# Mutating a minibinder against tRNA-specific adenosine deaminase

The target was tRNA-specific adenosine deaminase from Alphaproteobacteria.

Target sequence: MTIEHEIFMALALAEARAAAAQGNTPVGSVIVRDGAVIGIGRNRVNSQCDPTAHAEVDAIRDACRKAGVSDLAGAVCYTTMEPCPMCCWAIEAAGCAGLVMGARHGDFSGSGVRDYKNYSVEAMIASTGASYTVVTGVEHETCRRERQAWLDANK

Starting binder sequence: MREELEEALEITKRVVDPISLEALKEAYKVVKKRFGGLSKEIAERIDSEFDELIKEVEERRAKQ

Predicted complex (target, then binder):
């Protein structure tokens, strides 16, 4: 696991904790291109009353607004939680070159987190023919614990 | 290993301006966990480098 991935995931974790402090699910994301953070995002579903306000979408919007573009070619999305199907496609639609993630949906089976039967990021990428890279398990236990602590406190 | 430490410090310095104090503290935890056990000298250097970065972020916030 590269130190670069670990550092950028740590930045995403800070966003996840900020989301929890605002009453949202603790998921955070950062968009990185050419070694620089160009966008940040966190789950805002509860605070914005918007079911699409996921961390990954929030970060993509932030990066695009700051740069005045709609295409993030060469960028990598770091996110603390495996993207849902909506966000998995949002990353593709943004033209990102890669995804780095921490925890997975399967880490929380039976605890009220959506448990998809036939979905994984890899399965969706394979079915669409997308070629962007996926790195998993970066800061996995820390990301898992952050989400689990929030689930325990909000059951 | 020492090249990886230099890379980690360089990455952190490059992003310190746009990141929050909370994000910087999370980066510290990662760097300290990975390299802080290699020697006392390295652990002290990590603490010193991050203390300087924390001061920089705090000074920026005080001007806002």
């Amino acid at each position: 696991m590269t130190i670069e991935h670990e550092i950028f995931m740590a930045l995403a974790l800070a966003e996840a904790r900020a989301a929890a402090a605002q009453g949202n699910t603790p998921v955070g994301s950062v968009i990185v291109r050419d070694g620089a953070v160009i966008g940040i995002g966190r789950n805002r579903v509860n605070s914005q009353c918007d079911p699409t306000a996921h961390a990954e979408v929030d970060a993509i919007r932030d990066a695009c607004r700051k740069a005045g573009v709609s295409d993030l070619a060469g960028a990598v999305c770091y996110t603390t939680m495996e993207p849902c199907p909506m966000c998995c496609w949002a990353i593709e639609a943004a033209g990102c070159a890669g995804l780095v993630m921490g925890a997975r949906h399967g880490d929380f089976s039976g605890s009220g987190v959506r448990d998809y039967k036939n979905y994984s990021v890899e399965a969706m990428i394979a079915s669409t023919g997308a070629s962007y890279t996926v790195v998993t398990g970066v800061e996995h236990e820390t990301c898992r614990r952050e989400r689990q602590a929030w689930l325990d406190a909000n059951k | 290993m020492r090249e990886e430490l230099e890379e980690a410090l360089e990455i952190t310095k490059r992003v310190v301006d746009p990141i929050s104090l909370e994000a910087l503290k999370e980066a510290y935890k990662v760097v300290k966990k990975r390299f802080g056990g290699l020697s006392k000298e390295i652990a002290e250097r990590i603490d010193s480098e991050f203390d300087e970065l924390i001061k920089e972020v705090e000074e920026r916030r005080a001007k806002q």

All structures and binding outcomes here were predicted by computer rather than measured.

## Mutant 1

The binder carrying Arg14 to Lys and Glu22 to Pro was predicted to bind less well than the starting design, the first reference. In helix 1, Arg14 had hydrogen-bonded to the backbone of target Gly35, whereas Lys14 only brushed that loop. Position 22 grazed target Ala14 either way, but proline may have disturbed helix 2. Neither mutation could be blamed alone.

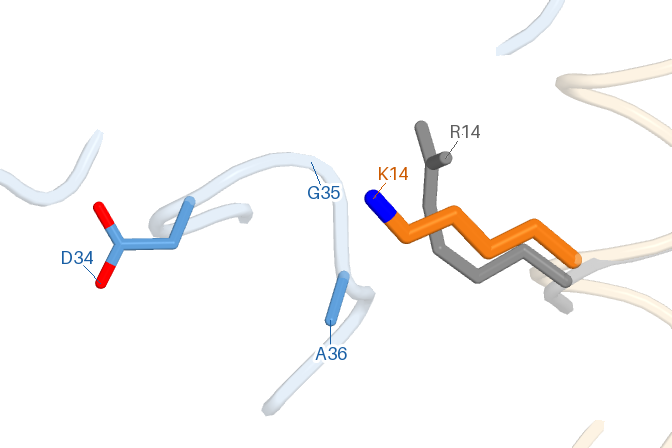
Arg14 to Lys beside target Asp34, Gly35 and Ala36, with the old side chain gray, the new one orange and target residues blue. These views use one predicted model apiece and draw its polar contacts as dashes; a bond that most other predictions lack is treated as absent in the text.

## Mutant 2

With Arg34 to Asp, predicted binding worsened. From helix 2, Arg34 had formed a salt bridge with target Glu6, rested against target Ile3 and hydrogen-bonded to the backbone of target Met1. Aspartate lost all of this and put a negative charge beside that glutamate. New contacts elsewhere, including a salt bridge from binder Lys33 to target Glu139, apparently could not compensate.

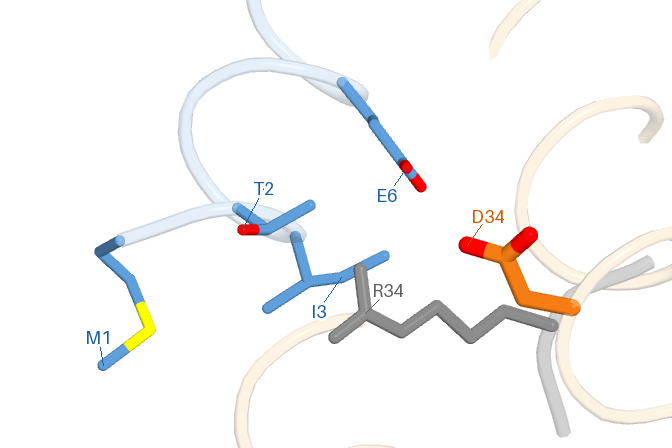
Arg34 to Asp beside target Met1, Ile3 and Glu6.

## Mutant 3

After Arg14 to Asn, the modelled binder held the target more loosely than the reference did. Asn14 made only faint contact with target Gly35, and the hydrogen bond disappeared. Asparagine can donate such bonds, but it was probably too short to reach.

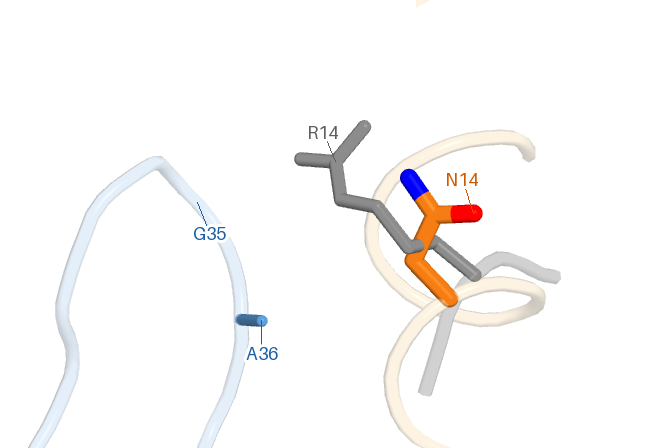
Arg14 to Asn near target Gly35 and Ala36.

## Mutant 4

Given Ile19 to Met and Glu26 to Asn, the design was expected to bind about as strongly, so the reference stayed. In the binder's loop, Met19 lay against target Leu11 as isoleucine had. In helix 2, Asn26 gave up a salt bridge to target Arg17 but hydrogen-bonded to the backbone of target Ala10, while binder Glu22 settled against target Ala14 and Arg17. Gains and losses may have cancelled.

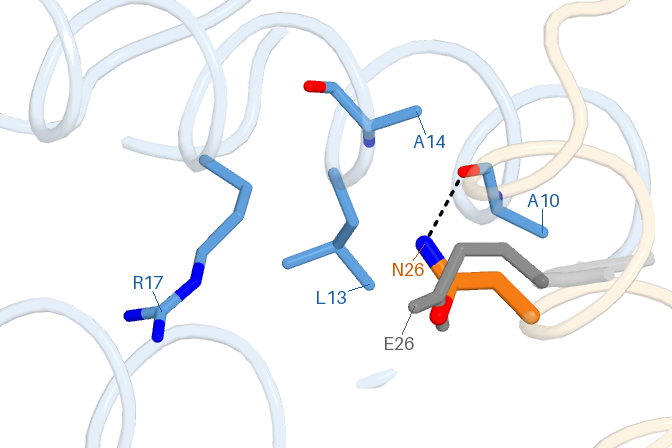
Glu26 to Asn among target Ala10, Leu13, Ala14 and Arg17.

## Mutant 5

The model suggested that Ile11 to Tyr with Arg14 to Asn left affinity far lower than before. The mutant could not be placed reliably on the target. In helix 1, Ile11 had nestled against target Glu4, Ile7 and Phe8. Since Asn14 alone had done less harm, the bulky tyrosine probably added to the damage by crowding this largely hydrophobic patch.

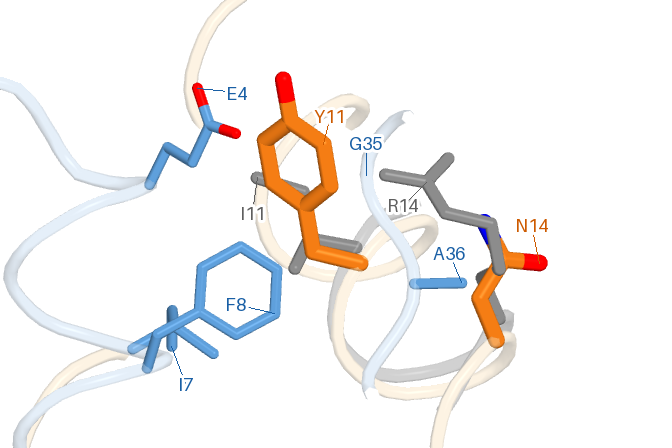
Ile11 to Tyr and Arg14 to Asn with target Glu4, Ile7, Phe8 and Gly35.

## Mutant 6

Glu7 to Lys with Ala23 to Met probably impaired binding, according to the prediction. In helix 2, Met23 kept alanine's contact with target Leu11 and also reached target Ala14, Glu15 and Ile40. In helix 1, Lys7 removed a like-charge pairing with target Glu4 but nearly lost touch with target Ile3, and binder Arg34 lost its hydrogen bond to target Met1. Those losses may have outweighed the added packing.

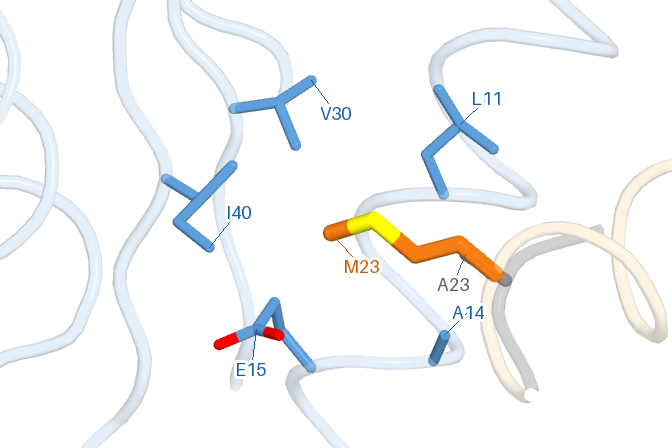
Ala23 to Met with target Leu11, Ala14, Glu15 and Ile40.

## Mutant 7

The mutant combining Glu26 to Asp and Arg34 to Val behaved in the model as a severely compromised binder. No dependable bound structure emerged. The shorter side chains plausibly broke the salt bridges that had tied helix 2 to target Arg17 and Glu6, though their separate effects were unknown.

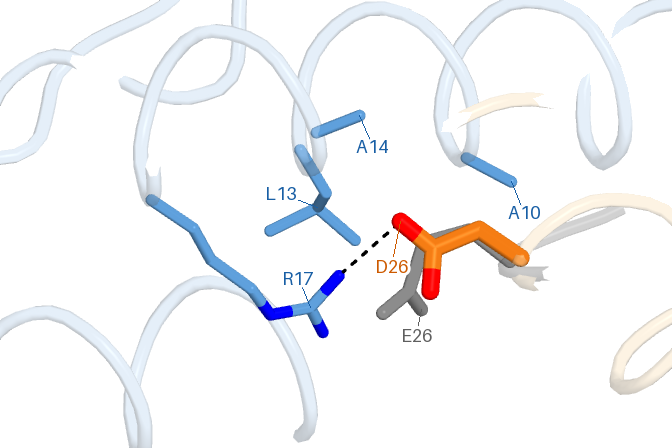
Glu26 to Asp near target Ala10, Ala14 and Arg17.

## Mutant 8

For Pro18 to Val, computed binding improved greatly, and this mutant became the reference. Pro18, in the binder's loop, had made no lasting contact with the target, and Val18 only skimmed target Val37. So light a touch did not explain the gain. Perhaps a small branched residue let the loop adopt a more suitable shape than rigid proline allowed.

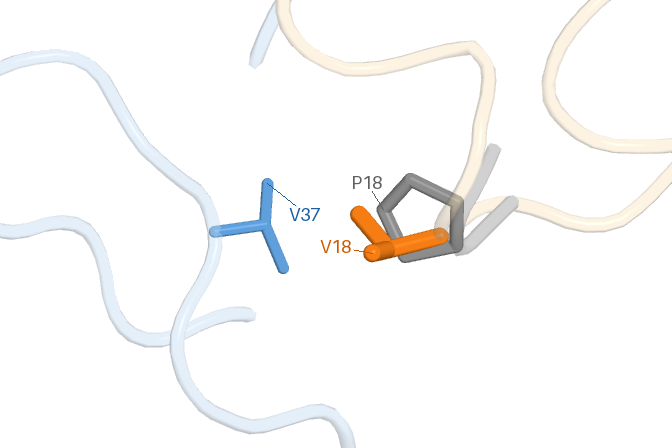
Pro18 to Val near target Val37.

## Mutant 9

After Ile11 to Glu and Glu26 to Leu, the binder was predicted to grip far more loosely than the reference. Its position on the target became uncertain. Leu26 could not keep the salt bridge to target Arg17, while Glu11 would have brought a charge against target Ile7 and Phe8, close to the target's acidic Glu4. Burying that charge was a plausible cause.

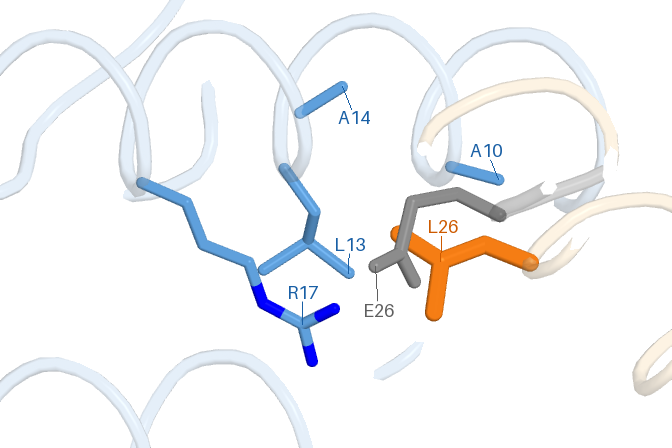
Glu26 to Leu with target Ala10, Leu13, Ala14 and Arg17.

## Mutant 10

With Val18 to Phe, the design was expected to bind less strongly. Valine's light touch on target Val37 vanished, and the ring found no stable partner. A larger hydrophobic side chain was apparently no substitute for valine in this loop.

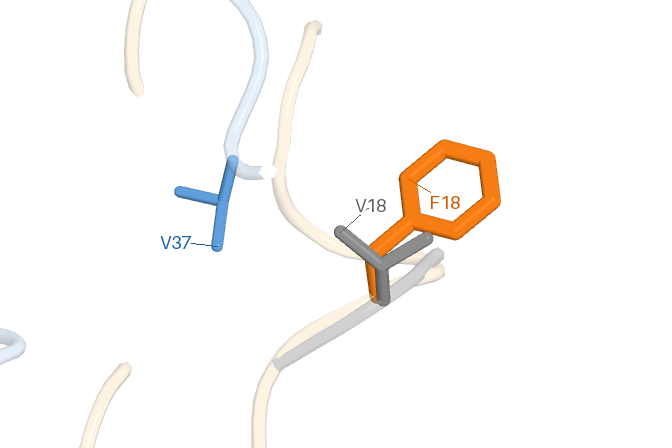
Val18 to Phe near target Val37.

## Mutant 11

The model suggested that Arg14 to Lys left affinity about where it was, and the reference kept arginine. Lys14 still leaned on target Gly35, but the backbone hydrogen bond shifted to target Asp34. Either long, positive side chain seemed able to reach this target loop. That cast suspicion on Pro22 in mutant 1, although the reference had since changed.

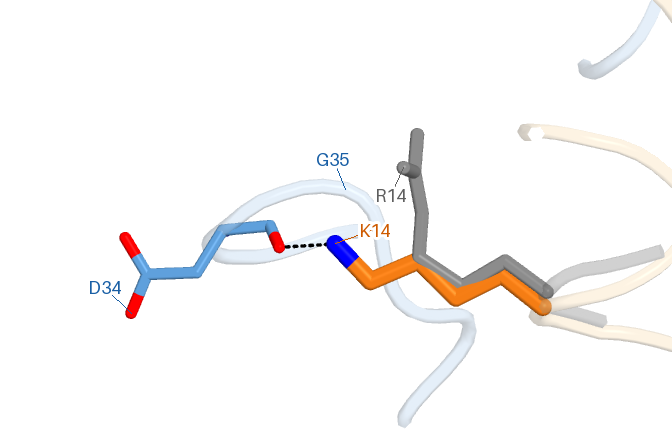
Arg14 to Lys beside target Asp34 and Gly35.

## Mutant 12

Glu26 to Leu made little difference to predicted binding and was not kept. Leucine lost the salt bridge but lay across target Ala10, Leu13, Ala14 and Arg17, while binder Glu22 took over the pairing with that arginine. This tolerance pointed to Glu11 as the main problem in mutant 9.

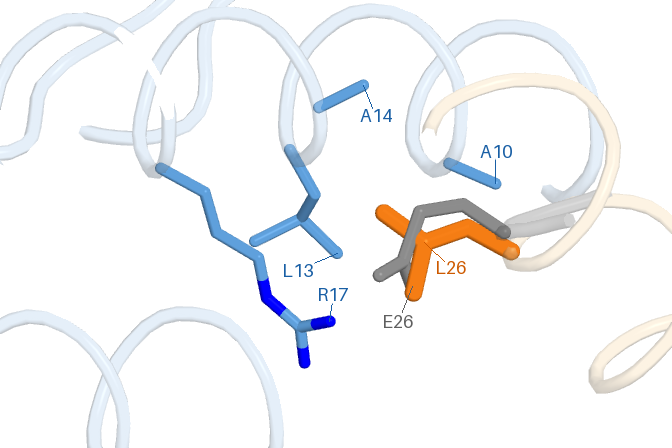
Glu26 to Leu among target Ala10, Leu13, Ala14 and Arg17.

## Mutant 13

The Arg34 to Lys mutant behaved in the model much like the reference, which stayed in place. Lysine preserved the salt bridge to target Glu6 but let go of target Met1 and Ile3, and binder Val31 lost contact with target Ile7. Set beside the aspartate result, this suggested that positive charge mattered most here.

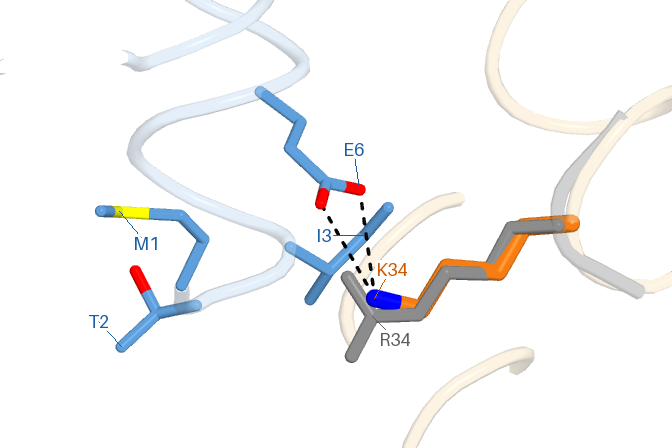
Arg34 to Lys beside target Met1, Ile3 and Glu6.

## Mutant 14

When Arg14 to Glu was paired with Ala27 to Glu, computed binding worsened sharply. No trustworthy complex was obtained. Ala27, in helix 2, had sat just within reach of target Ile7, Ala10 and Leu11, a greasy surface likely to reject a larger, charged residue. Glu14, for its part, could not donate arginine's hydrogen bond to target Gly35. Either mutation or both could have been responsible.

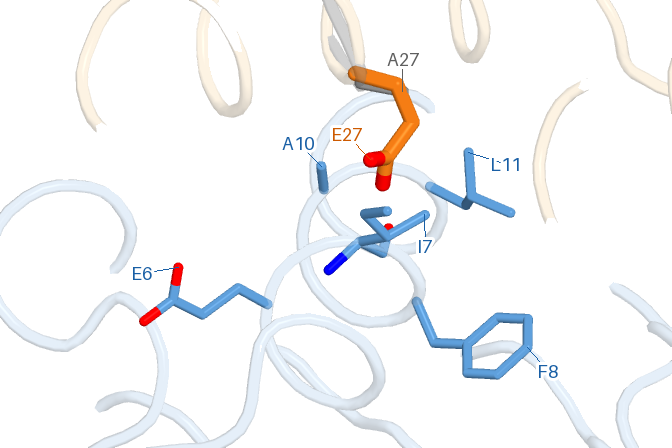
Ala27 to Glu, laid onto the earlier design's pose, with target Ile7, Ala10 and Leu11.

## Mutant 15

After Asp17 to Gly and Lys33 to Arg, the modelled binder held on more tightly, and both mutations entered the reference. Lys33, in helix 2, had lacked a steady partner, whereas Arg33 formed salt bridges with target Glu6 and Glu139. Arginine's broad charged tip suits such bridging and offered a likely explanation. Loop position 17 stayed clear of the target, but glycine may have helped through backbone flexibility.

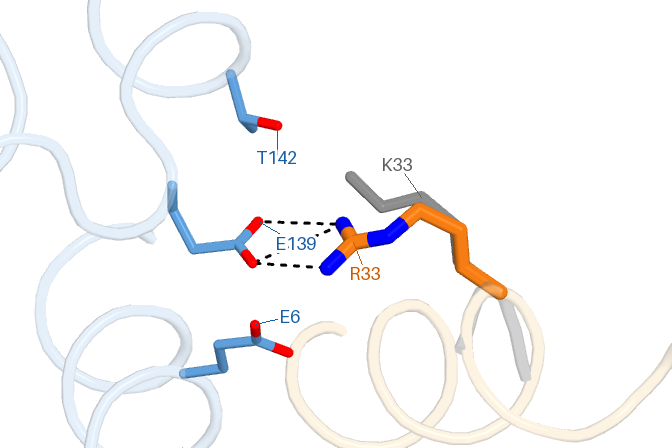
Lys33 to Arg with target Glu6, Glu139 and Thr142.

## Mutant 16

Given Ala27 to Glu and Arg34 to Lys, the design was expected to bind far less strongly. It found no convincing placement on the target. Lys34 had been tolerated in an earlier reference, so suspicion fell on Glu27, which would have forced a charge into the spot where alanine met target Ile7.

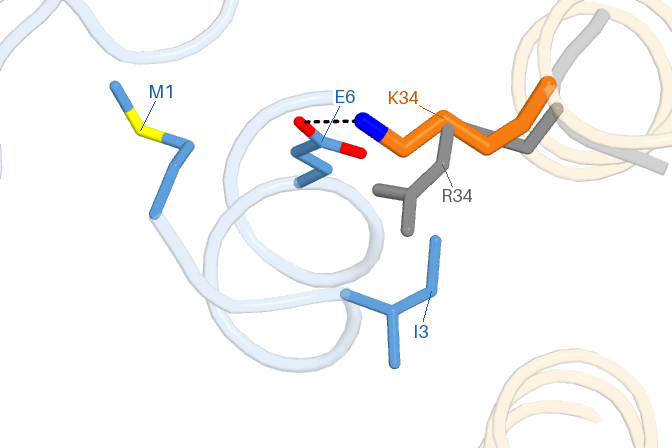
Arg34 to Lys near target Met1, Ile3 and Glu6.

## Mutant 17

The model suggested that Arg14 to Lys with Ala23 to Met raised affinity, and both were carried forward. Lys14 again hydrogen-bonded to the backbone of target Asp34. Met23 stretched beyond target Leu11 to target Ala14 and Ile40, covering hydrophobic surface that alanine could not reach. Since Lys14 had earlier been neutral, methionine was the likelier contributor, though it was not tested alone.

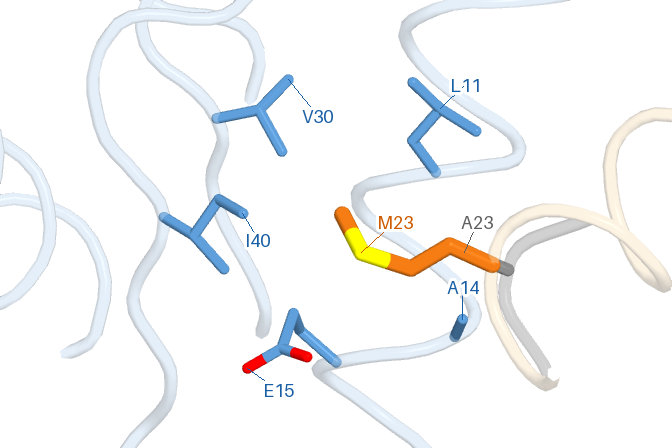
Ala23 to Met among target Leu11, Ala14 and Ile40.

## Mutant 18

Lys63 to Arg probably made no real difference to binding, by the model's estimate, and was not adopted. This helix 3 position had no persistent target contact before or after, and the swap preserved its charge.

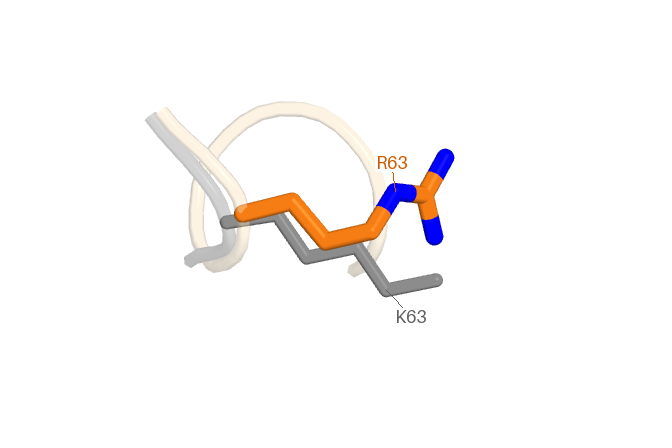
Lys63 to Arg, with no target residue close enough to draw.

## Mutant 19

The mutant with Glu22 to Leu and Arg33 to Lys behaved as a weaker binder in the prediction. Leu22 merely grazed target Ala14, as glutamate had. Lys33 lost the salt bridges to target Glu6 and Glu139, and binder Arg34 no longer packed against target Glu6. This fitted a preference for arginine at 33, although Leu22 may have shared the blame.

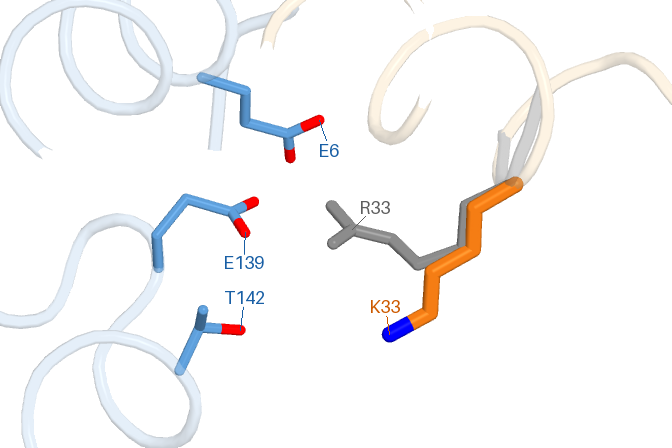
Arg33 to Lys with target Glu6, Glu139 and Thr142.

## What the target wants from a binder

The best design was mutant 17, predicted to bind far better than the start through a confidently modelled interface. It carried Arg14 to Lys, Asp17 to Gly, Pro18 to Val, Ala23 to Met and Lys33 to Arg.

Final binder sequence: MREELEEALEITKKVVGVISLEMLKEAYKVVKRRFGGLSKEIAERIDSEFDELIKEVEERRAKQ

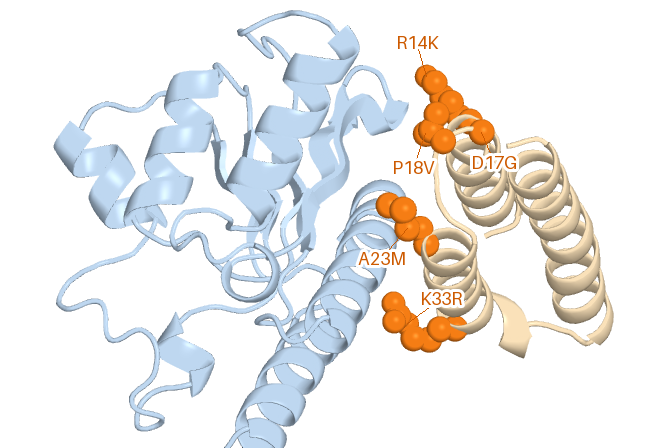
The final complex, with the target pale blue, the binder pale orange and side chains that differ from the start shown as orange spheres.

The predictions favored a hydrophobic center laid along the target helix that bears Ile3, Ile7, Phe8, Leu11 and Ala14. The binder supplied Ile11, Ile19 and Met23, with a small alanine at 27, while its Glu7, Ala8 and Phe35 gathered around target Ile3. In the binder's loop, valine at 18 was preferred to proline or phenylalanine despite making little contact.

Around that center, the predictions favored long, positive side chains: arginine at 33 for target Glu6 and Glu139, arginine or lysine at 34 for target Glu6, and either at 14 for the target backbone at Asp34 or Gly35. Binder position 26 was more forgiving, accepting leucine as well as glutamate.

The predictions argued against aspartate at 34 and a short asparagine at 14. On the less direct evidence of paired mutations, they also favored keeping proline out of helix 2, tyrosine away from position 11, and glutamate out of the hydrophobic center at 11 and 27.